The target is prefoldin subunit beta.

Target sequence: MNTEQQIQTLMLQKQNVQMQLAEVENALNELKSTKDDVYEIVGTIMVKKSKDELMSKLKDKQEILNLRLSRIEKQLDKLNKELEK

Starting binder: SDLTVTYDPSSNTITVIQSPDVDPDEVLAEIMRVMRENGLDTNAFRRAIEDGSLEGVIEFRLSPDAKRPVEFELRMTLSDGSELIIRVRILPRN

The two are predicted to dock like this:
């Protein structure tokens, strides 16, 4: 795979990570604005989950996604510098 | 769901048991949560994600051999000099 193809692949991965970050941010905003308990479906059973537990889980996922984005941006910077040589 | 993450302080080991379909980002997030709950410094773990040292956990794909789980270990040095072991077992789809 040549450098330009590698850059294109990483740009698609970046777009996917950014989409997932937007989804997590939307979910966090939804949880902030709700007073009701939330439920998780496990098979055919609904399990009650605390708002705080779900927010903490989403914030952890958000941090992971931001770290992955940082990695992808470093890889893109390196590959773009290789093209300039 | 099909993700279990536990910490054993006697061996300083985190054990991950997961199905192959679990979102890799969820696995990493759960490891970090378990580390926090047990008072482990997560800085080394966050740096490992950012520098690509955990790429196998993030992008791992199950071997076509559906009859055997895939197992591996990762090791990292925490800020206090202790060594954390992360053992991962990915169950076959069948």
């Amino acid at each position: 795979m040549n450098t330009e193809q590698q850059i294109q692949t990483l740009m698609l991965q970046k777009q996917n990570v950014q989409m997932q970050l937007a989804e997590v941010e939307n979910a966090l905003n939804e949880l902030k604005s709700t007073k009701d308990d939330v439920y998780e479906i496990v098979g055919t059973i609904m399990v009650k989950k605390s708002k705080d537990e779900l927010m903490s889980k989403l914030k952890d996922k958000q941090e992971i996604l931001n770290l992955r984005l940082s990695r992808i941006e470093k890889q893109l910077d390196k590959l773009n510098k290789e093209l300039e040589k | 769901s099909d993700l279990t993450v536990t910490y054993d302080p006697s061996s300083n080991t985190i054990t991950v048991i997961q199905s192959p379909d679990v979102d890799p980002d969820e696995v990493l997030a759960e490891i970090m949560r378990v580390m926090r709950e047990n008072g482990l410094d997560t800085n080394a773990f966050r740096r490992a994600i950012e520098d690509g040292s955990l790429e196998g956990v993030i992008e791992f794909r199950l071997s076509p051999d559906a009859k055997r789980p895939v197992e591996f270990e990762l090791r990292m040095t925490l800020s206090d000099g202790s060594e954390l072991i992360i053992r991962v077992r990915i169950l076959p789809r069948n």

The structures and binding outcomes that follow all come from a predictive model, not from measurement.

## Variant 1: position 25

We begin with p.Asp25Ile, in the binder's first helix, and computed binding goes up sharply. The aspartate lies against the target's Ile64 and forms a salt bridge with its Arg68. Isoleucine gives up that bridge and nestles among the target's Lys61, Ile64 and Leu65. Nearby, binder Ile49 reaches target Ile64, while binder Asp23, Ala29 and Met32 lose contacts. The likely lesson is that this greasy patch prefers hydrocarbon to a charge that is costly to strip of water. This variant becomes the current lead.

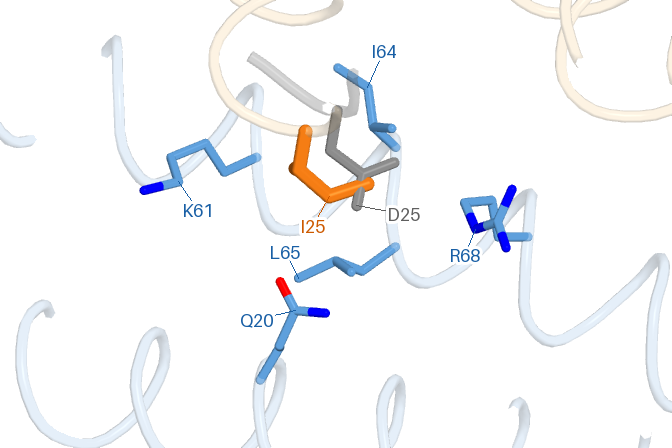
p.Asp25Ile near target Lys61, Ile64, Leu65 and Arg68, with the old side chain gray, the new one orange and target residues blue. Here and below, any dashes link polar atoms that lie close in one sampled model; the text goes by what most predictions agree on, which may be fewer bonds.

## Variant 2: positions 36 and 46

With p.Arg36Glu + p.Arg46Met, computed binding goes down steeply. In the current lead, Arg36 of the first helix pairs with target Asp60, and Arg46 of the second pairs with target Glu63 while touching Leu67. The model cannot place the variant reliably, so we have no new contacts to inspect. Removing both positive charges and putting a negative one near target Asp60 plausibly spoils the electrostatic match, though we cannot apportion the blame.

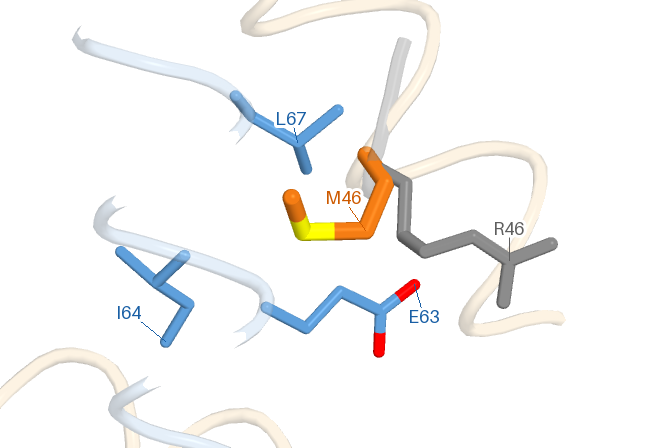
p.Arg46Met, with the variant overlaid on the earlier design's pose, beside target Glu63, Ile64 and Leu67.

## Variant 3: position 55

Next is p.Glu55Pro, in the binder's third helix, which is expected to be a weaker binder. The glutamate forms salt bridges with target Arg68 and Arg71. Proline makes no lasting contact, and binder Ile49 also leaves target Ile64. The missing charge is a likely cause, and proline may strain the helix as well.

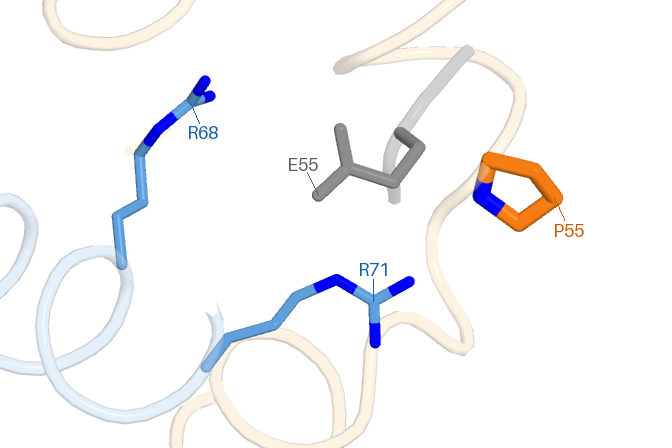
p.Glu55Pro beside target Arg68 and Arg71.

## Variant 4: position 58

Further along that helix, p.Ile58Val leaves computed binding essentially unchanged. Both side chains rest against target Arg68, so the extra carbon of isoleucine seems dispensable. Binder Arg36 picks up a hydrogen bond to target Ser56, without evident benefit. We keep the current lead.

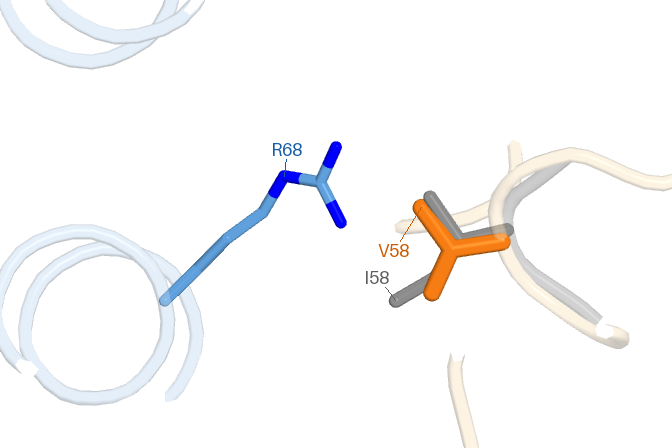
p.Ile58Val beside target Arg68.

## Variant 5: position 50

For p.Glu50Arg, in the binder's second helix, computed binding stays about level. The glutamate touches target Leu67, hydrogen-bonds to Ser70 and forms a salt bridge with Lys74. Arginine retains only the Leu67 contact. Since even a charge reversal is tolerated, those polar links probably add little, as often happens where water competes for them. The mutation is not carried forward.

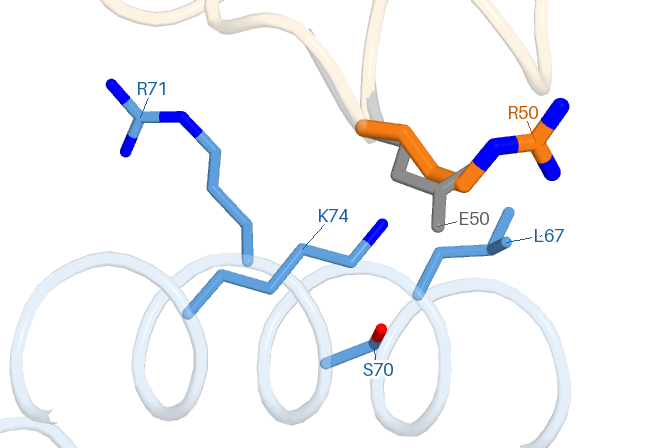
p.Glu50Arg among target Leu67, Ser70, Arg71 and Lys74.

## Variant 6: position 88

The mutation p.Val88Ile, in the binder's fourth strand, is expected to make a stronger binder. Neither residue has a persistent contact with the target, so the interface does not explain this. Perhaps the larger side chain fills out the binder's own fold. This is now the current lead.

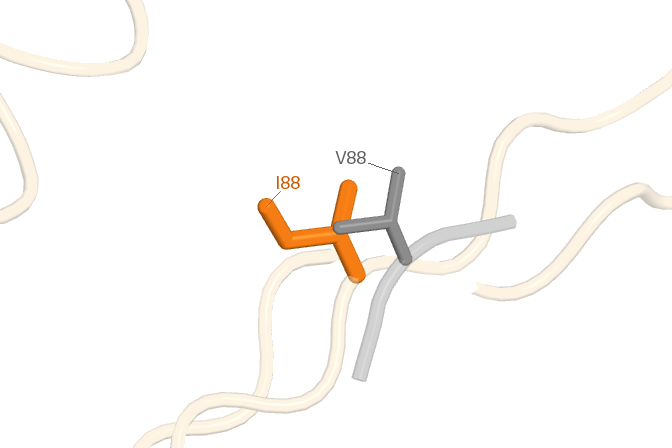
p.Val88Ile, with no target residue near enough to be drawn.

## Variant 7: positions 26 and 46

When we introduce p.Glu26Asp + p.Arg46Lys, computed binding goes up. In the binder's first helix, Glu26 pairs with target Lys57 and merely rests against Lys61, whereas the shorter aspartate forms salt bridges with both. Binder Lys46 does what the arginine did, pairing with target Glu63 and lying along Leu67. The added bridge is an appealing explanation, but the mutations arrive together and neither can claim the credit. Both join the current lead.

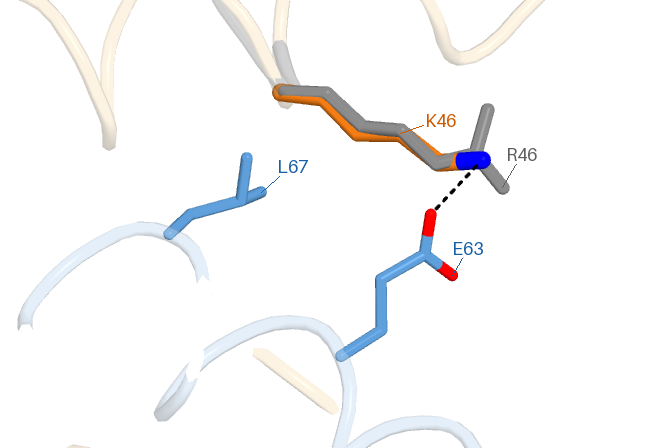
p.Arg46Lys beside target Glu63 and Leu67.

## Variant 8: position 36

The variant p.Arg36Lys is expected to be a much weaker binder. Yet lysine keeps the salt bridge to target Asp60. Elsewhere, binder Asp26 loses target Lys57, and binder Asp51 gains a backbone hydrogen bond with target Arg71. These shifts hardly account for so large a drop. Arginine's longer reach and flat guanidinium group, which can grip both oxygens of a carboxylate, may matter beyond the charge itself.

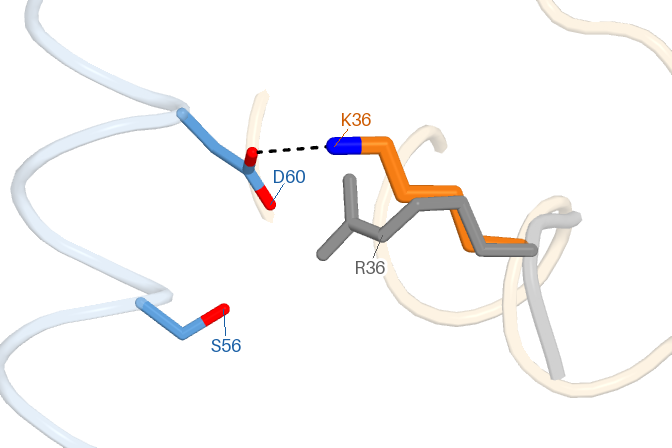
p.Arg36Lys beside target Ser56 and Asp60.

## Variant 9: position 57

Computed binding goes down with p.Val57Pro, in the binder's third helix. Neither side chain engages the target, but the neighbors change: binder Glu55 no longer lies against target Arg71, and binder Ile58 leaves target Arg68, which binder Ile25 now touches. The bridge from binder Asp23 to target Lys61 also goes. Proline lacks a backbone hydrogen to donate, so it may distort the helix that presents residues 55 and 58.

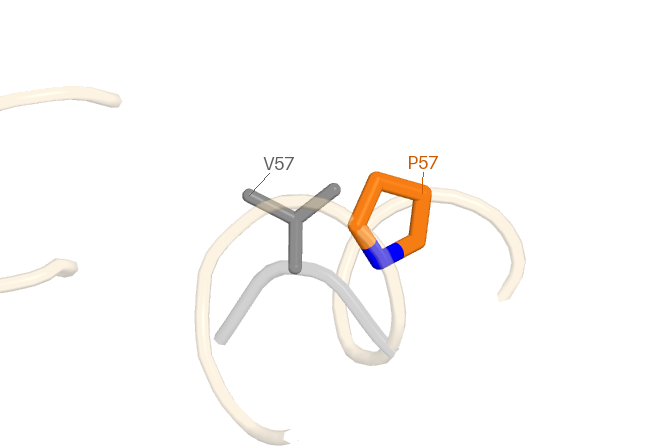
p.Val57Pro, with no target residue within drawing range.

## Variant 10: positions 50 and 56

The pair p.Glu50Met + p.Gly56Glu makes no appreciable difference to computed binding. Methionine cannot make the glutamate's hydrogen bond or salt bridge, but it still lies against target Leu67 and Ser70, and also against Lys74. Binder position 56, in the third helix, stays clear of the target before and after. Again the polar links at position 50 look optional, unless the two mutations offset each other. The current lead stands.

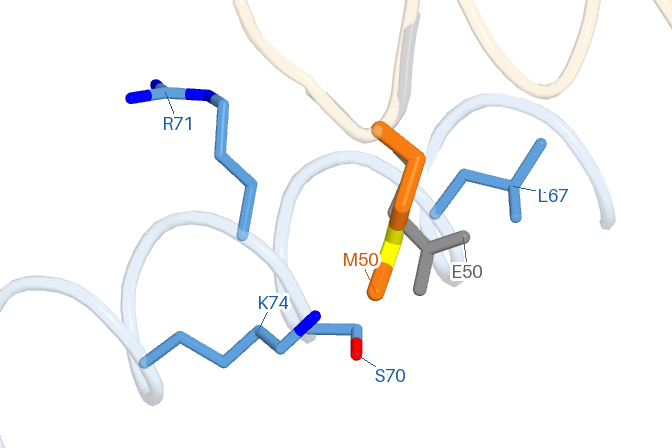
p.Glu50Met among target Leu67, Ser70, Arg71 and Lys74.

## Variant 11: position 56

Taken alone, p.Gly56Glu is expected to bind about as well as the current lead. Neither glycine nor glutamate settles against the target. This suggests that the previous variant hid no trade-off and that methionine at position 50 is roughly neutral too. We retain the glycine.

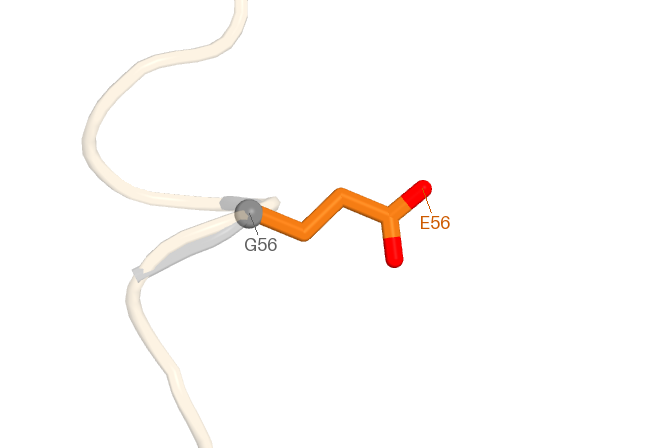
p.Gly56Glu, with no target residue close enough to appear.

## Variant 12: positions 36 and 46

Now take p.Arg36Lys + p.Lys46Arg, for which computed binding goes down a long way. Binder residue 36 still pairs with target Asp60, and residue 46 keeps its contacts with target Glu63 and Leu67, while binder Asp26 again loses target Lys57. Lysine at 36 gave a large drop by itself, so it is the probable cause here. Restoring arginine at 46 does not compensate.

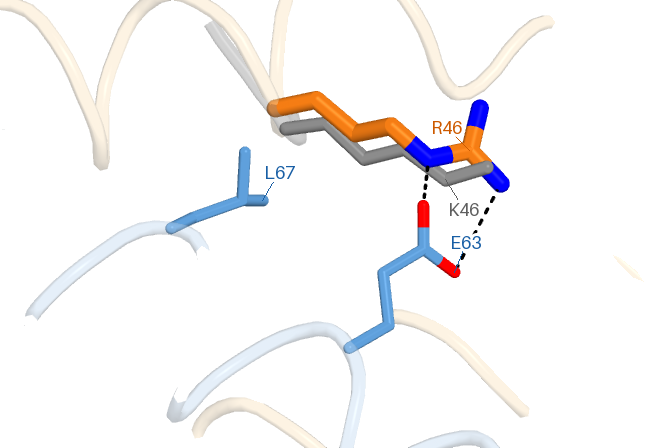
p.Lys46Arg beside target Glu63 and Leu67.

## Variant 13: position 55

From p.Glu55Ala we expect a weaker binder. The salt bridges to target Arg68 and Arg71 vanish, and alanine offers no stable contact in their place. Binder Asp23 loses target Lys61, while binder Asp51 gains a backbone hydrogen bond with target Arg71. Alanine is comfortable in helices, so the drop shared with proline points to the missing glutamate rather than backbone strain alone.

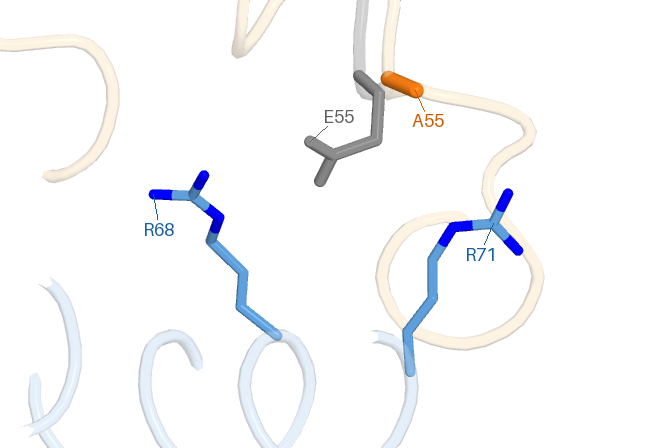
p.Glu55Ala beside target Arg68 and Arg71.

## Variant 14: positions 29 and 61

Under p.Ala29Val + p.Arg61Ala, computed binding goes down. In the binder's first helix, Ala29 only grazes target Lys57, Asp60, Lys61 and Ile64, and valine presses against the last three. Binder position 61, in a loop, has no regular target contact either way. Binder Asp23 and Asp26 lose their bridges to target Lys61 and Lys57, respectively, and binder Glu50 no longer rests against target Ser70. Valine may wedge the helices apart, but losing the loop arginine could also be responsible.

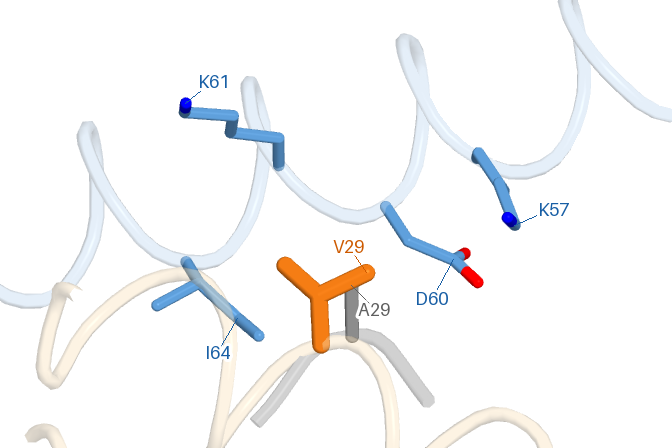
p.Ala29Val facing target Lys57, Asp60, Lys61 and Ile64.

## Variant 15: position 36

With p.Arg36Phe, the design is expected to be a far weaker binder. The bridge to target Asp60 disappears, the ring finds no lasting partner, and binder Asp26 loses target Lys57. Bulk apparently cannot replace arginine here, any more than lysine's charge could.

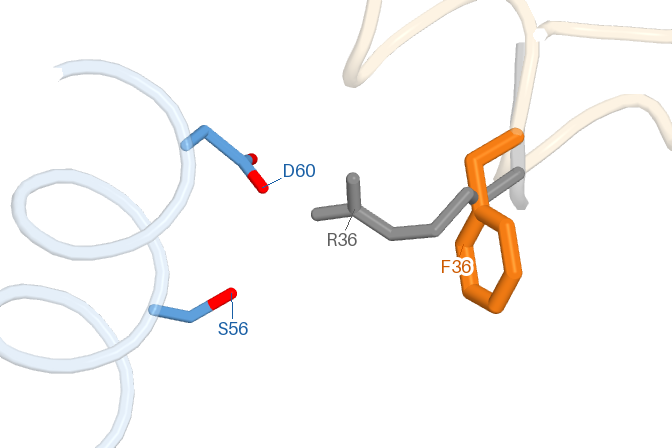
p.Arg36Phe beside target Ser56 and Asp60.

## Variant 16: positions 32 and 50

Computed binding goes down for p.Met32Leu + p.Glu50Met. Met32, in the binder's first helix, rests on target Ile64, and leucine touches both Ile64 and Asp60. Binder Met50 stays against target Leu67 and Ser70 without the glutamate's polar links. Binder Ala29 moves against target Asp60, and binder Asp26 loses target Lys57. Because Met50 was tolerated earlier, suspicion falls on the branched, less flexible leucine, although it is not tested alone.

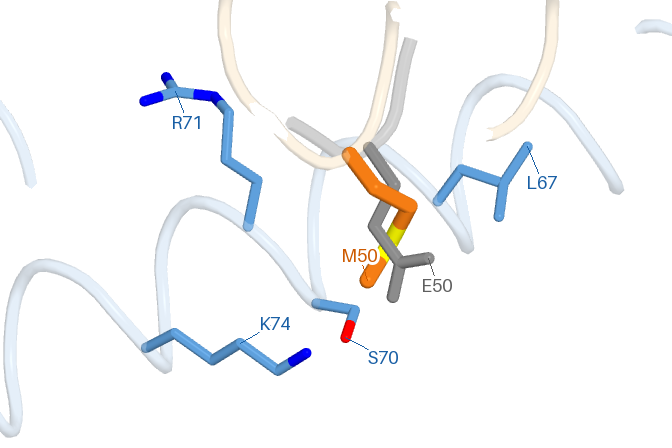
p.Glu50Met near target Leu67, Ser70, Arg71 and Lys74.

## Variant 17: position 25

The mutation p.Ile25Asp sends computed binding down sharply. Aspartate regains its bridge to target Arg68 and still touches Ile64, but abandons Lys61 and Leu65. Binder Glu55 loses target Arg68, binder Ile49 leaves target Ile64, and binder Asp26 loses target Lys57. New contacts from binder Ala29 and Asp51 do not make up for it. This mirrors the first variant, supporting a hydrophobic residue here and suggesting that Asp25 competes with Glu55 for the same arginine.

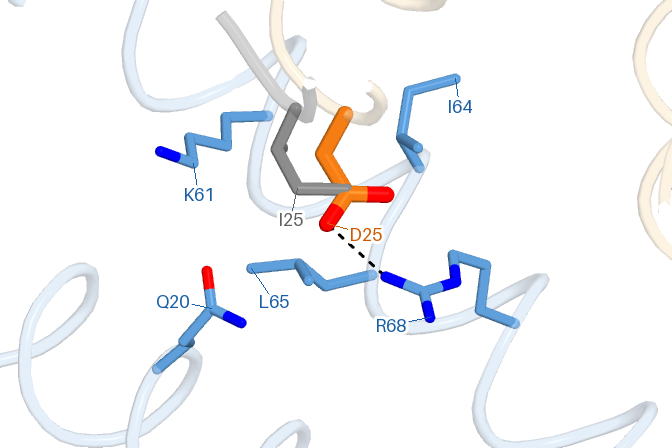
p.Ile25Asp near target Lys61, Ile64, Leu65 and Arg68.

## What the predictions favor

The best design overall is variant 7, carrying p.Asp25Ile + p.Glu26Asp + p.Arg46Lys + p.Val88Ile. It is expected to be a much stronger binder than the starting design, and its interface is modelled with confidence.

Final binder: SDLTVTYDPSSNTITVIQSPDVDPIDVLAEIMRVMRENGLDTNAFKRAIEDGSLEGVIEFRLSPDAKRPVEFELRMTLSDGSELIIRIRILPRN

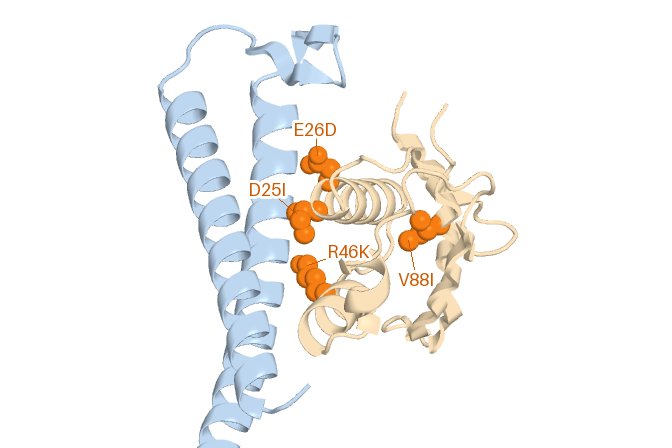
The whole final complex, with the target pale blue, the binder pale orange and side chains that differ from the start as orange spheres.

The predictions favor a hydrophobic center over the target's helical Ile64, Leu65 and Leu67, covered by binder Ile25, Leu28, Met32 and Ile49. Of these, isoleucine at 25 has the clearest support.

Around that center, they favor complementary charges. The binder needs arginine specifically at 36 for target Asp60, and glutamate at 55 for target Arg68 and Arg71. Binder Asp23 and Asp26 meet target Lys61, with Asp26 also reaching Lys57. Binder Lys46 meets target Glu63, and binder Glu59 pairs with target Arg68, beside binder Ile58. Binder positions 50, 56 and 58 tolerate the substitutions tried, and isoleucine is preferred to valine at 88, away from the interface.

In the binder, the predictions argue against aspartate at 25, replacing Arg36 or Glu55, and proline in the third helix. More tentatively, they discourage valine at 29 and leucine at 32, where extra contact with the target comes with weaker computed binding.